# A nanobody against the toxin HicA

Our target was the bacterial toxin HicA: MNARRILERILFGSKNVRFDDLIKLAEAYGFRLERTNGSHHIFIHTGVRELLNLQDVNGMAKPYQIRQLLKLVEMYSLKIGE

The starting nanobody, numbered sequentially along its chain, was: EVQLVESGGGVVQPGGSLRLSCAASGFAFSRYIMYWYRQAAGIERELIASISSSGTIAYVDSVKGRFTISRDNSENTMYLQMNSLRAEDTGLYYCTAARLANPPFSASEFPYWGQGTLVTVSS

Co-folded model of the target and the binder:
Amino acid sequence: MNARRILERILFGSKNVRFDDLIKLAEAYGFRLERTNGSHHIFIHTGVRELLNLQDVNGMAKPYQIRQLLKLVEMYSLKIGE
Amino acid sequence: EVQLVESGGGVVQPGGSLRLSCAASGFAFSRYIMYWYRQAAGIERELIASISSSGTIAYVDSVKGRFTISRDNSENTMYLQMNSLRAEDTGLYYCTAARLANPPFSASEFPYWGQGTLVTVSS
């Protein structure tokens, strides 16, 4: 599923977001994986001051994790890139 | 103060068209995701369409290909073009809004609602 479709599903209220899809969305916004500590995936973005810590919980993304990403996207006006 | 005013509802025959408007004020319209909901008698409100600040659009399957959501940020107005209307589209149509940072996962999470505009599709 491409990043724009993942975002579409999230904004339409889908609660069934896979962790891999959340990662694809984060990468599409320009985040890059810095390191992994167990289930924690730590991302950085050159235009974003904060680290983004996403945790894989049984292959799923929790609403809290989705909101962590989208708060940074809104705060820094990030766009899905190419 | 936040205001959302829906308009454009009316009575039409099956197969007809209507264009709904949602005039917004009291918030930075261009920064919000805008949503259309509808409510038929005896049923909870149903999310039918959304349009994000960046132009990402989604529809519920039952309206895909028949309804078109759009927005005009210079007029602080969102639209819903409804074509090929069916009896099951009858209901009260509402607009609402949310920030990207706090996407709603249910209707109860929206802080703002308009009064609604009535759409009646009768044969």

All structures and binding effects here were predicted by a model, and experiments might tell a different story.

## CDR3 and CDR1 around the target's Arg67, Leu11 and Glu74

We began with N102Y in CDR3, and predicted affinity was far lower. The binder's Asn102 had made a hydrogen bond to the target's Arg67. With tyrosine there, the model could not place the nanobody reliably, so we had no new contacts to inspect. The ring may have been too bulky for this part of the loop. The starting design remained the incumbent, our best so far.

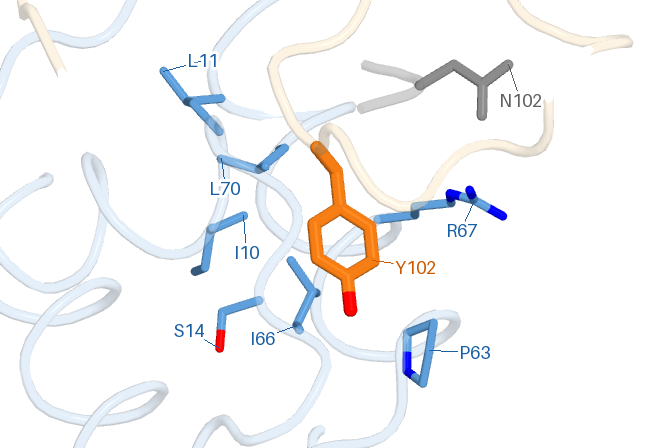
N102Y is laid onto the earlier pose near the target's Arg67 and Leu70, with the old side chain gray, the new one orange and target residues blue. In every panel, a dashed line is a polar contact in that particular model; the text counts only contacts that most of the models share.

Next came Y35M in CDR1, a replacement predicted to be very harmful. The binder's Tyr35 had formed a hydrogen bond to the backbone of the target's Leu11. Methionine has no hydroxyl to offer, which may explain why no dependable binding arrangement emerged. We kept the tyrosine.

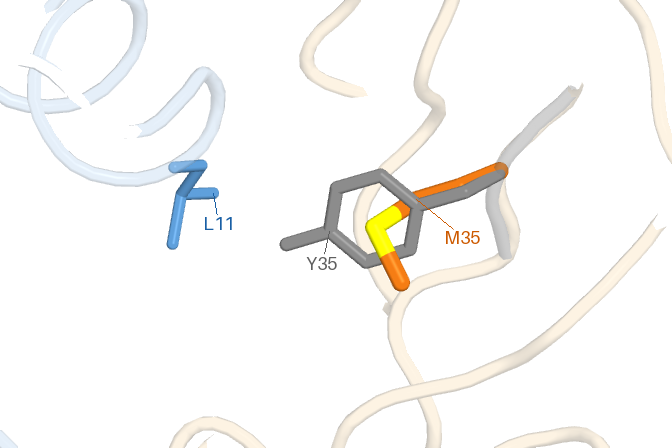
Y35M is overlaid on the earlier pose beside the target's Leu11.

Back in CDR3, A101R gave a much poorer predicted binder. The small Ala101 had rested against the target's Lys71 and Glu74. Arginine might in principle pair with that glutamate, but it needs room and brings a positive charge toward the lysine. Either could have mattered, though the variant's placement was too uncertain to tell. Alanine stayed.

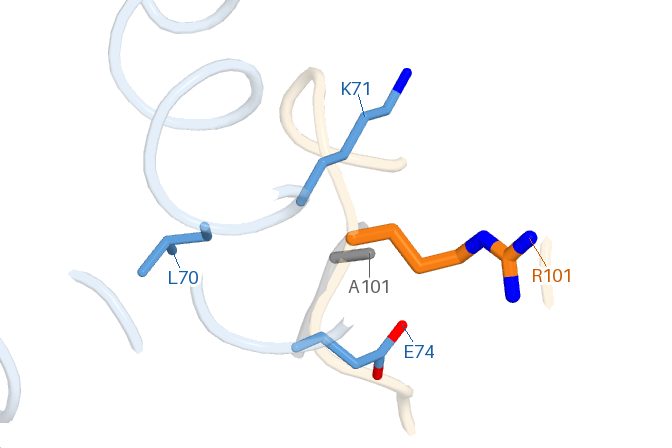
A101R is superimposed on the earlier pose near the target's Leu70, Lys71 and Glu74.

With P103V, also in CDR3, predicted affinity was far higher. Pro103 had lain against the target's Arg67 and Leu70, with a backbone hydrogen bond to Arg67. Valine kept that bond and the Leu70 contact, while its packing shifted from Arg67 to the target's Ile10 and Leu11. A branched, nonpolar side chain plausibly suited this hydrophobic patch, and removing the proline ring may have let the loop settle differently.

The neighbors adjusted too. The binder's Thr56 met the target's Leu11, and a backbone hydrogen bond to the target's Glu74 passed from Leu100 to Ala101. Asn102 lost its bond to Arg67, suggesting that this bond was dispensable. This design became the incumbent.

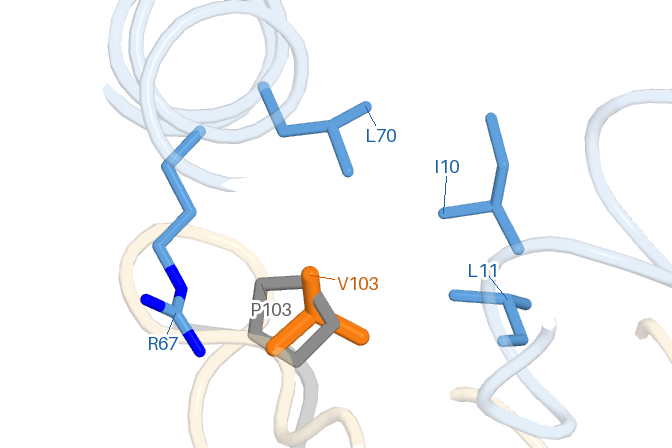
P103V is shown among the target's Ile10, Leu11, Arg67 and Leu70.

## CDR2 near Phe12 and CDR3 near Arg67

The following step combined A58W+E109L and was predicted to be very harmful. In CDR2, Ala58 had touched the target's Phe12, while Glu109 in CDR3 had formed a salt bridge with the target's Arg67. The variant found no convincing pose and was dropped. Crowding by tryptophan and loss of the charge pair were both plausible causes, which this step could not separate.

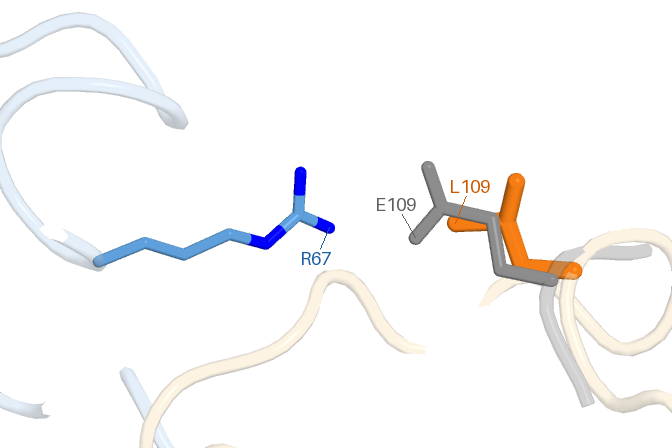
E109L is laid onto the earlier pose opposite the target's Arg67.

G55D, in CDR2, was predicted to be harmless, with affinity about unchanged. Neither glycine nor aspartate made any lasting contact with the target, so the added charge presumably had little to act on. The incumbent kept Gly55.

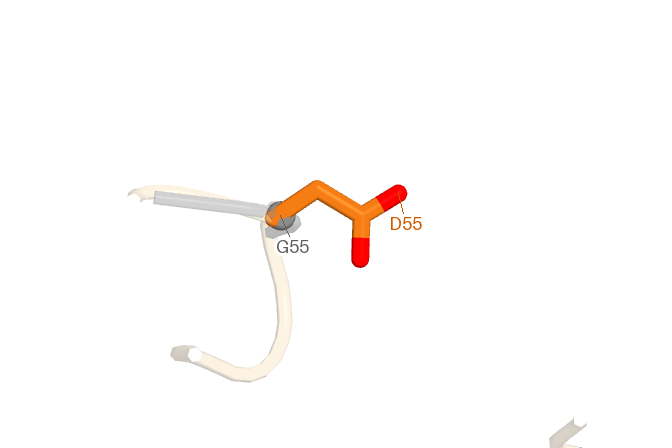
G55D is shown with no target residue close enough to be drawn.

Then A58H+F105L produced a far poorer predicted binder. Ala58 had sat against the target's Phe12, and Phe105 in CDR3 had spread across the target's Gly13, Ser14, Lys15, Pro63, Ile66 and Arg67. Leucine may have covered that surface less well than a flat ring, or histidine may have been too large beside Phe12. No trustworthy complex emerged to settle the matter, and neither replacement was kept.

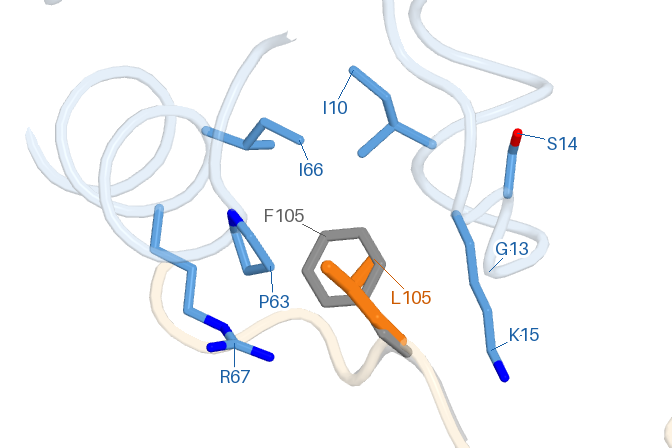
F105L is shown by the target's Gly13, Ser14, Lys15, Pro63, Ile66 and Arg67.

## CDR3 along the helix from Arg67 to Glu74

For N102Y+P104N, predicted affinity was much lower. In the incumbent, Asn102 only grazed the target's Arg67, and Pro104 only brushed its Ile10, Gly13 and Arg67. Such light contacts did not explain why the variant lacked a reliable pose. Perhaps these residues shaped the loop. Since tyrosine had already fared badly alone, we learned little about Pro104, and both original residues stayed.

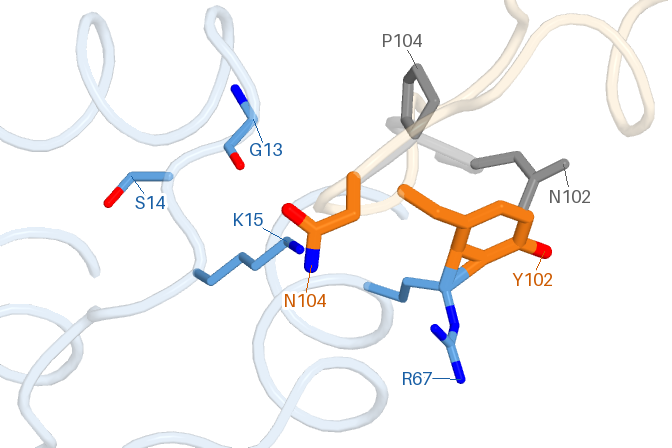
N102Y+P104N is shown near the target's Gly13, Ser14, Lys15 and Arg67.

A101S left predicted affinity about the same. Like alanine, serine lay against the target's Lys71 and bonded through its backbone to the target's Glu74. Its hydroxyl added a hydrogen bond to that glutamate. Why no gain? A polar group gives up bonds to water when it meets a partner, and the exchange may have been roughly even. We carried on with alanine.

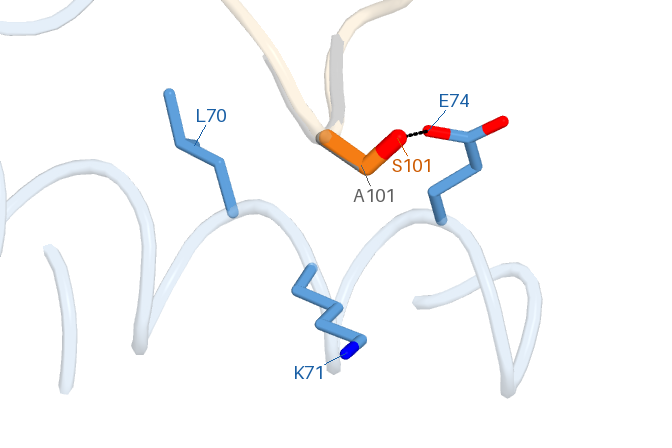
A101S is shown beside the target's Leu70, Lys71 and Glu74.

The pair L100K+V103E was predicted to be strongly harmful. Leu100 had packed against the target's Leu70, Val73 and Glu74, and Val103 against its Ile10, Leu11 and Leu70. Both replacements brought charge to a largely nonpolar surface, where shedding water would probably be costly. The model reached no firm placement, and the incumbent stood.

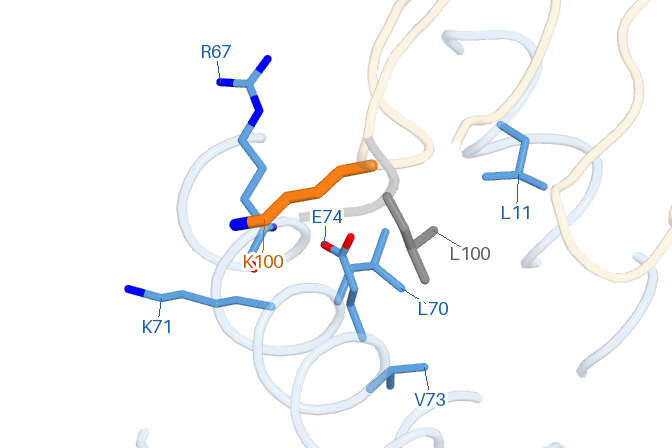
L100K is overlaid on the earlier pose among the target's Leu11, Leu70, Val73 and Glu74.

L100T+F105V made a much poorer predicted binder. Threonine shortened the side chain that had reached the target's Leu70, Val73 and Glu74, while valine removed the ring spanning its Gly13 loop and the neighboring helix. Lost nonpolar coverage was a reasonable guess, but the new complex was too uncertain to read, and neither replacement could be singled out. Both were discarded.

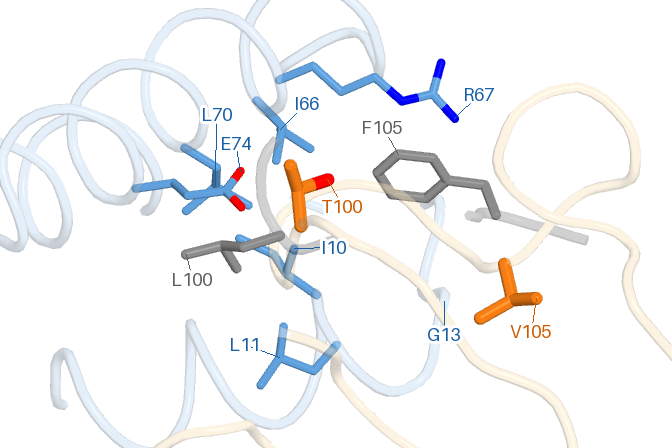
L100T+F105V is laid onto the earlier pose near the target's Gly13, Ile66, Arg67, Leu70 and Glu74.

## The surfaces around Leu11 and Glu74

In CDR2, T56I+A58S was predicted to be helpful. Thr56 had contacted the target's Leu11, and isoleucine extended that contact along the helix to Leu7 and Glu8. Ser58 lay against the target's Phe12, just as alanine had. Broader nonpolar packing offered a likely explanation, although the gain belonged to the pair. Both replacements entered the incumbent, joining Val103.

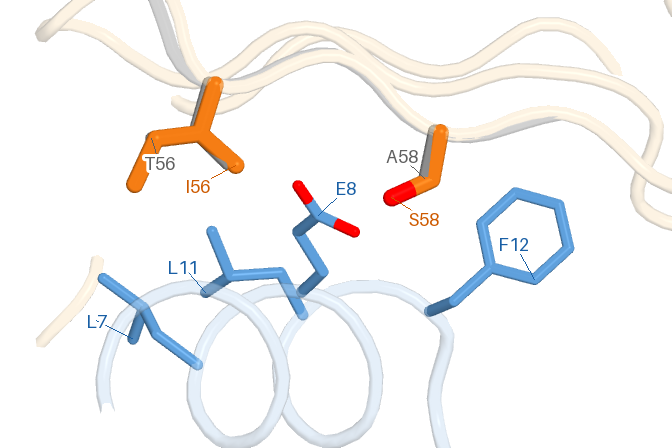
T56I+A58S is shown against the target's Leu7, Glu8, Leu11 and Phe12.

After R31K+A101E, predicted affinity was far lower. In CDR1, arginine and lysine alike merely skimmed the target's Glu74. Glu101 kept alanine's contact with the target's Lys71 and its backbone bond to Glu74, but put a negative charge close to that glutamate. The binder's Arg99 also lost its packing against Glu74. Repulsion seemed the likeliest cause, though A101E was never tested alone. We kept neither replacement.

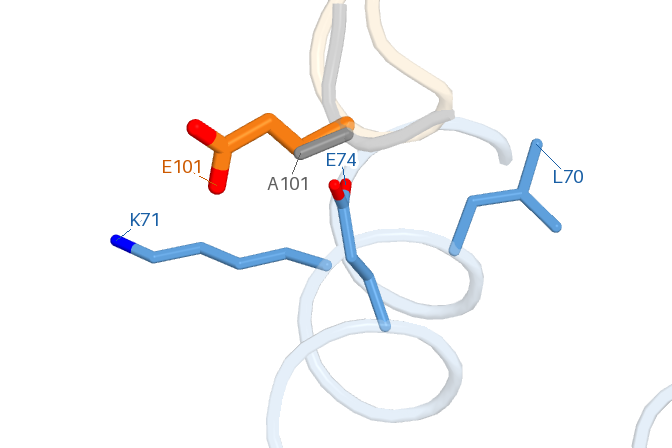
A101E is shown beside the target's Leu70, Lys71 and Glu74.

The step A101V+E109Y was predicted to be very harmful. Valine added a branch where Ala101 had fitted against the target's Lys71 and Glu74, and tyrosine removed the charge that had paired Glu109 with the target's Arg67. Either might account for the lack of a credible pose. The incumbent was unchanged.

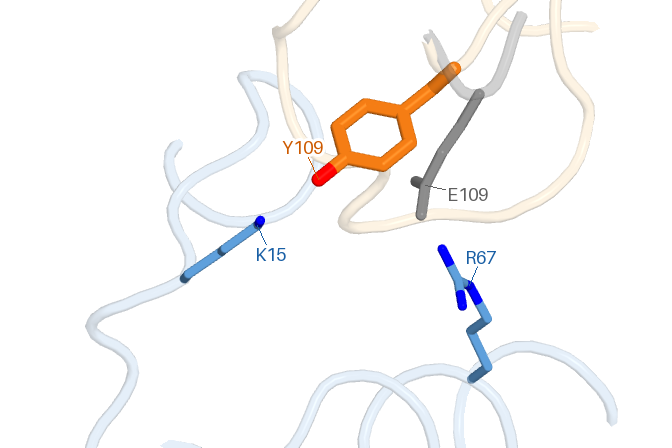
E109Y is superimposed on the earlier pose near the target's Lys15 and Arg67.

With Y35W+L100V we had a far poorer predicted binder. Tryptophan preserved the hydrogen bond to the backbone of the target's Leu11. The shorter Val100 still touched the target's Leu70 and Glu74 but no longer reached Val73. Farther away, the binder's Ile56 lost its packing on Leu11, and Phe105 on the target's Gly13. Together the replacements seemed to loosen the fit across the interface, and we set them aside.

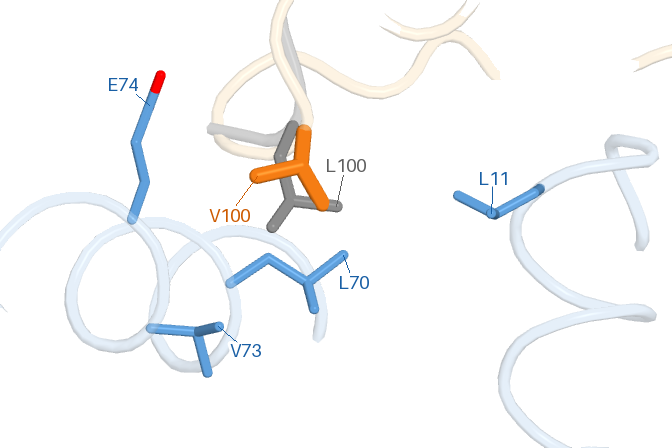
L100V is shown among the target's Leu11, Leu70, Val73 and Glu74.

For S52Y+G55D in CDR2, predicted affinity was higher. Ser52 had scarcely reached the target's Leu11, whereas tyrosine packed against it. Asp55 just brushed the target's Glu8, where glycine had made no steady contact. Around them, the binder's Ile33 gained packing on Leu11, Ile56 traded Leu11 for the target's Arg4, and Ser58 formed a hydrogen bond to the backbone of Glu8. Because G55D alone had been neutral, the tyrosine ring probably contributed more, though that test had used an earlier incumbent. Both replacements were kept.

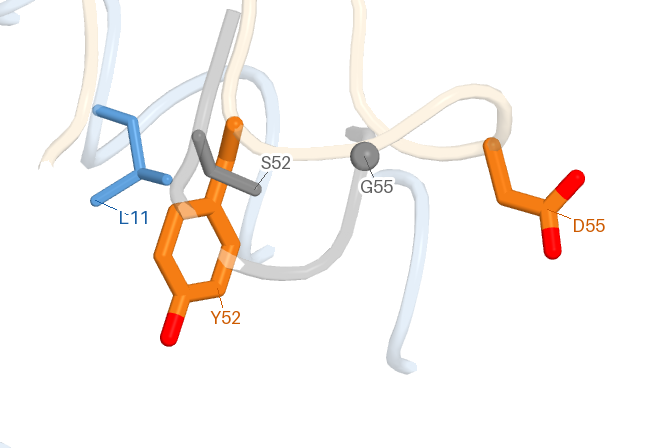
S52Y+G55D is shown with the target's Leu11.

## The whole interface

The best design overall carried S52Y+G55D+T56I+A58S+P103V. It was a far better predicted binder than the start, with a confidently modelled interface.

Its sequence was: EVQLVESGGGVVQPGGSLRLSCAASGFAFSRYIMYWYRQAAGIERELIASIYSSDIISYVDSVKGRFTISRDNSENTMYLQMNSLRAEDTGLYYCTAARLANVPFSASEFPYWGQGTLVTVSS

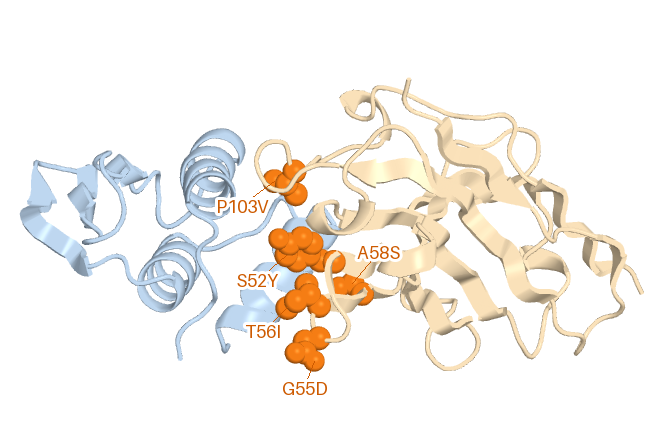
The whole final complex shows the target in pale blue and the binder in pale orange, with side chains that differ from the start as orange spheres.

So what did HicA want from a binder? The predictions favored nonpolar coverage of its Leu7, Ile10, Leu11, Phe12, Leu70 and Val73. On the binder, Val103 was the clearest single gain, while Ile56 and Tyr52 each arrived in a helpful pair. Leu100 reached Val73, Ile33 met Leu11, and Leu47, Ser50, Ser58 and Val60 gathered around Phe12.

Around that core, the favored design kept an aromatic Phe105 by the target's Gly13 loop and a hydrogen bond donor at Tyr35. It also matched charges, pairing Glu109 with the target's Arg67 and Arg99 with its Glu74. Small residues, alanine or serine, suited binder positions 58 and 101.

Single replacements argued against methionine at binder position 35, arginine at 101 and tyrosine at 102. Less certainly, because the evidence came from pairs, the predictions disfavored charge at 100 or 103, an acid at 101, rings at 58, shorter side chains at 100 or 105, and losing the acid at 109.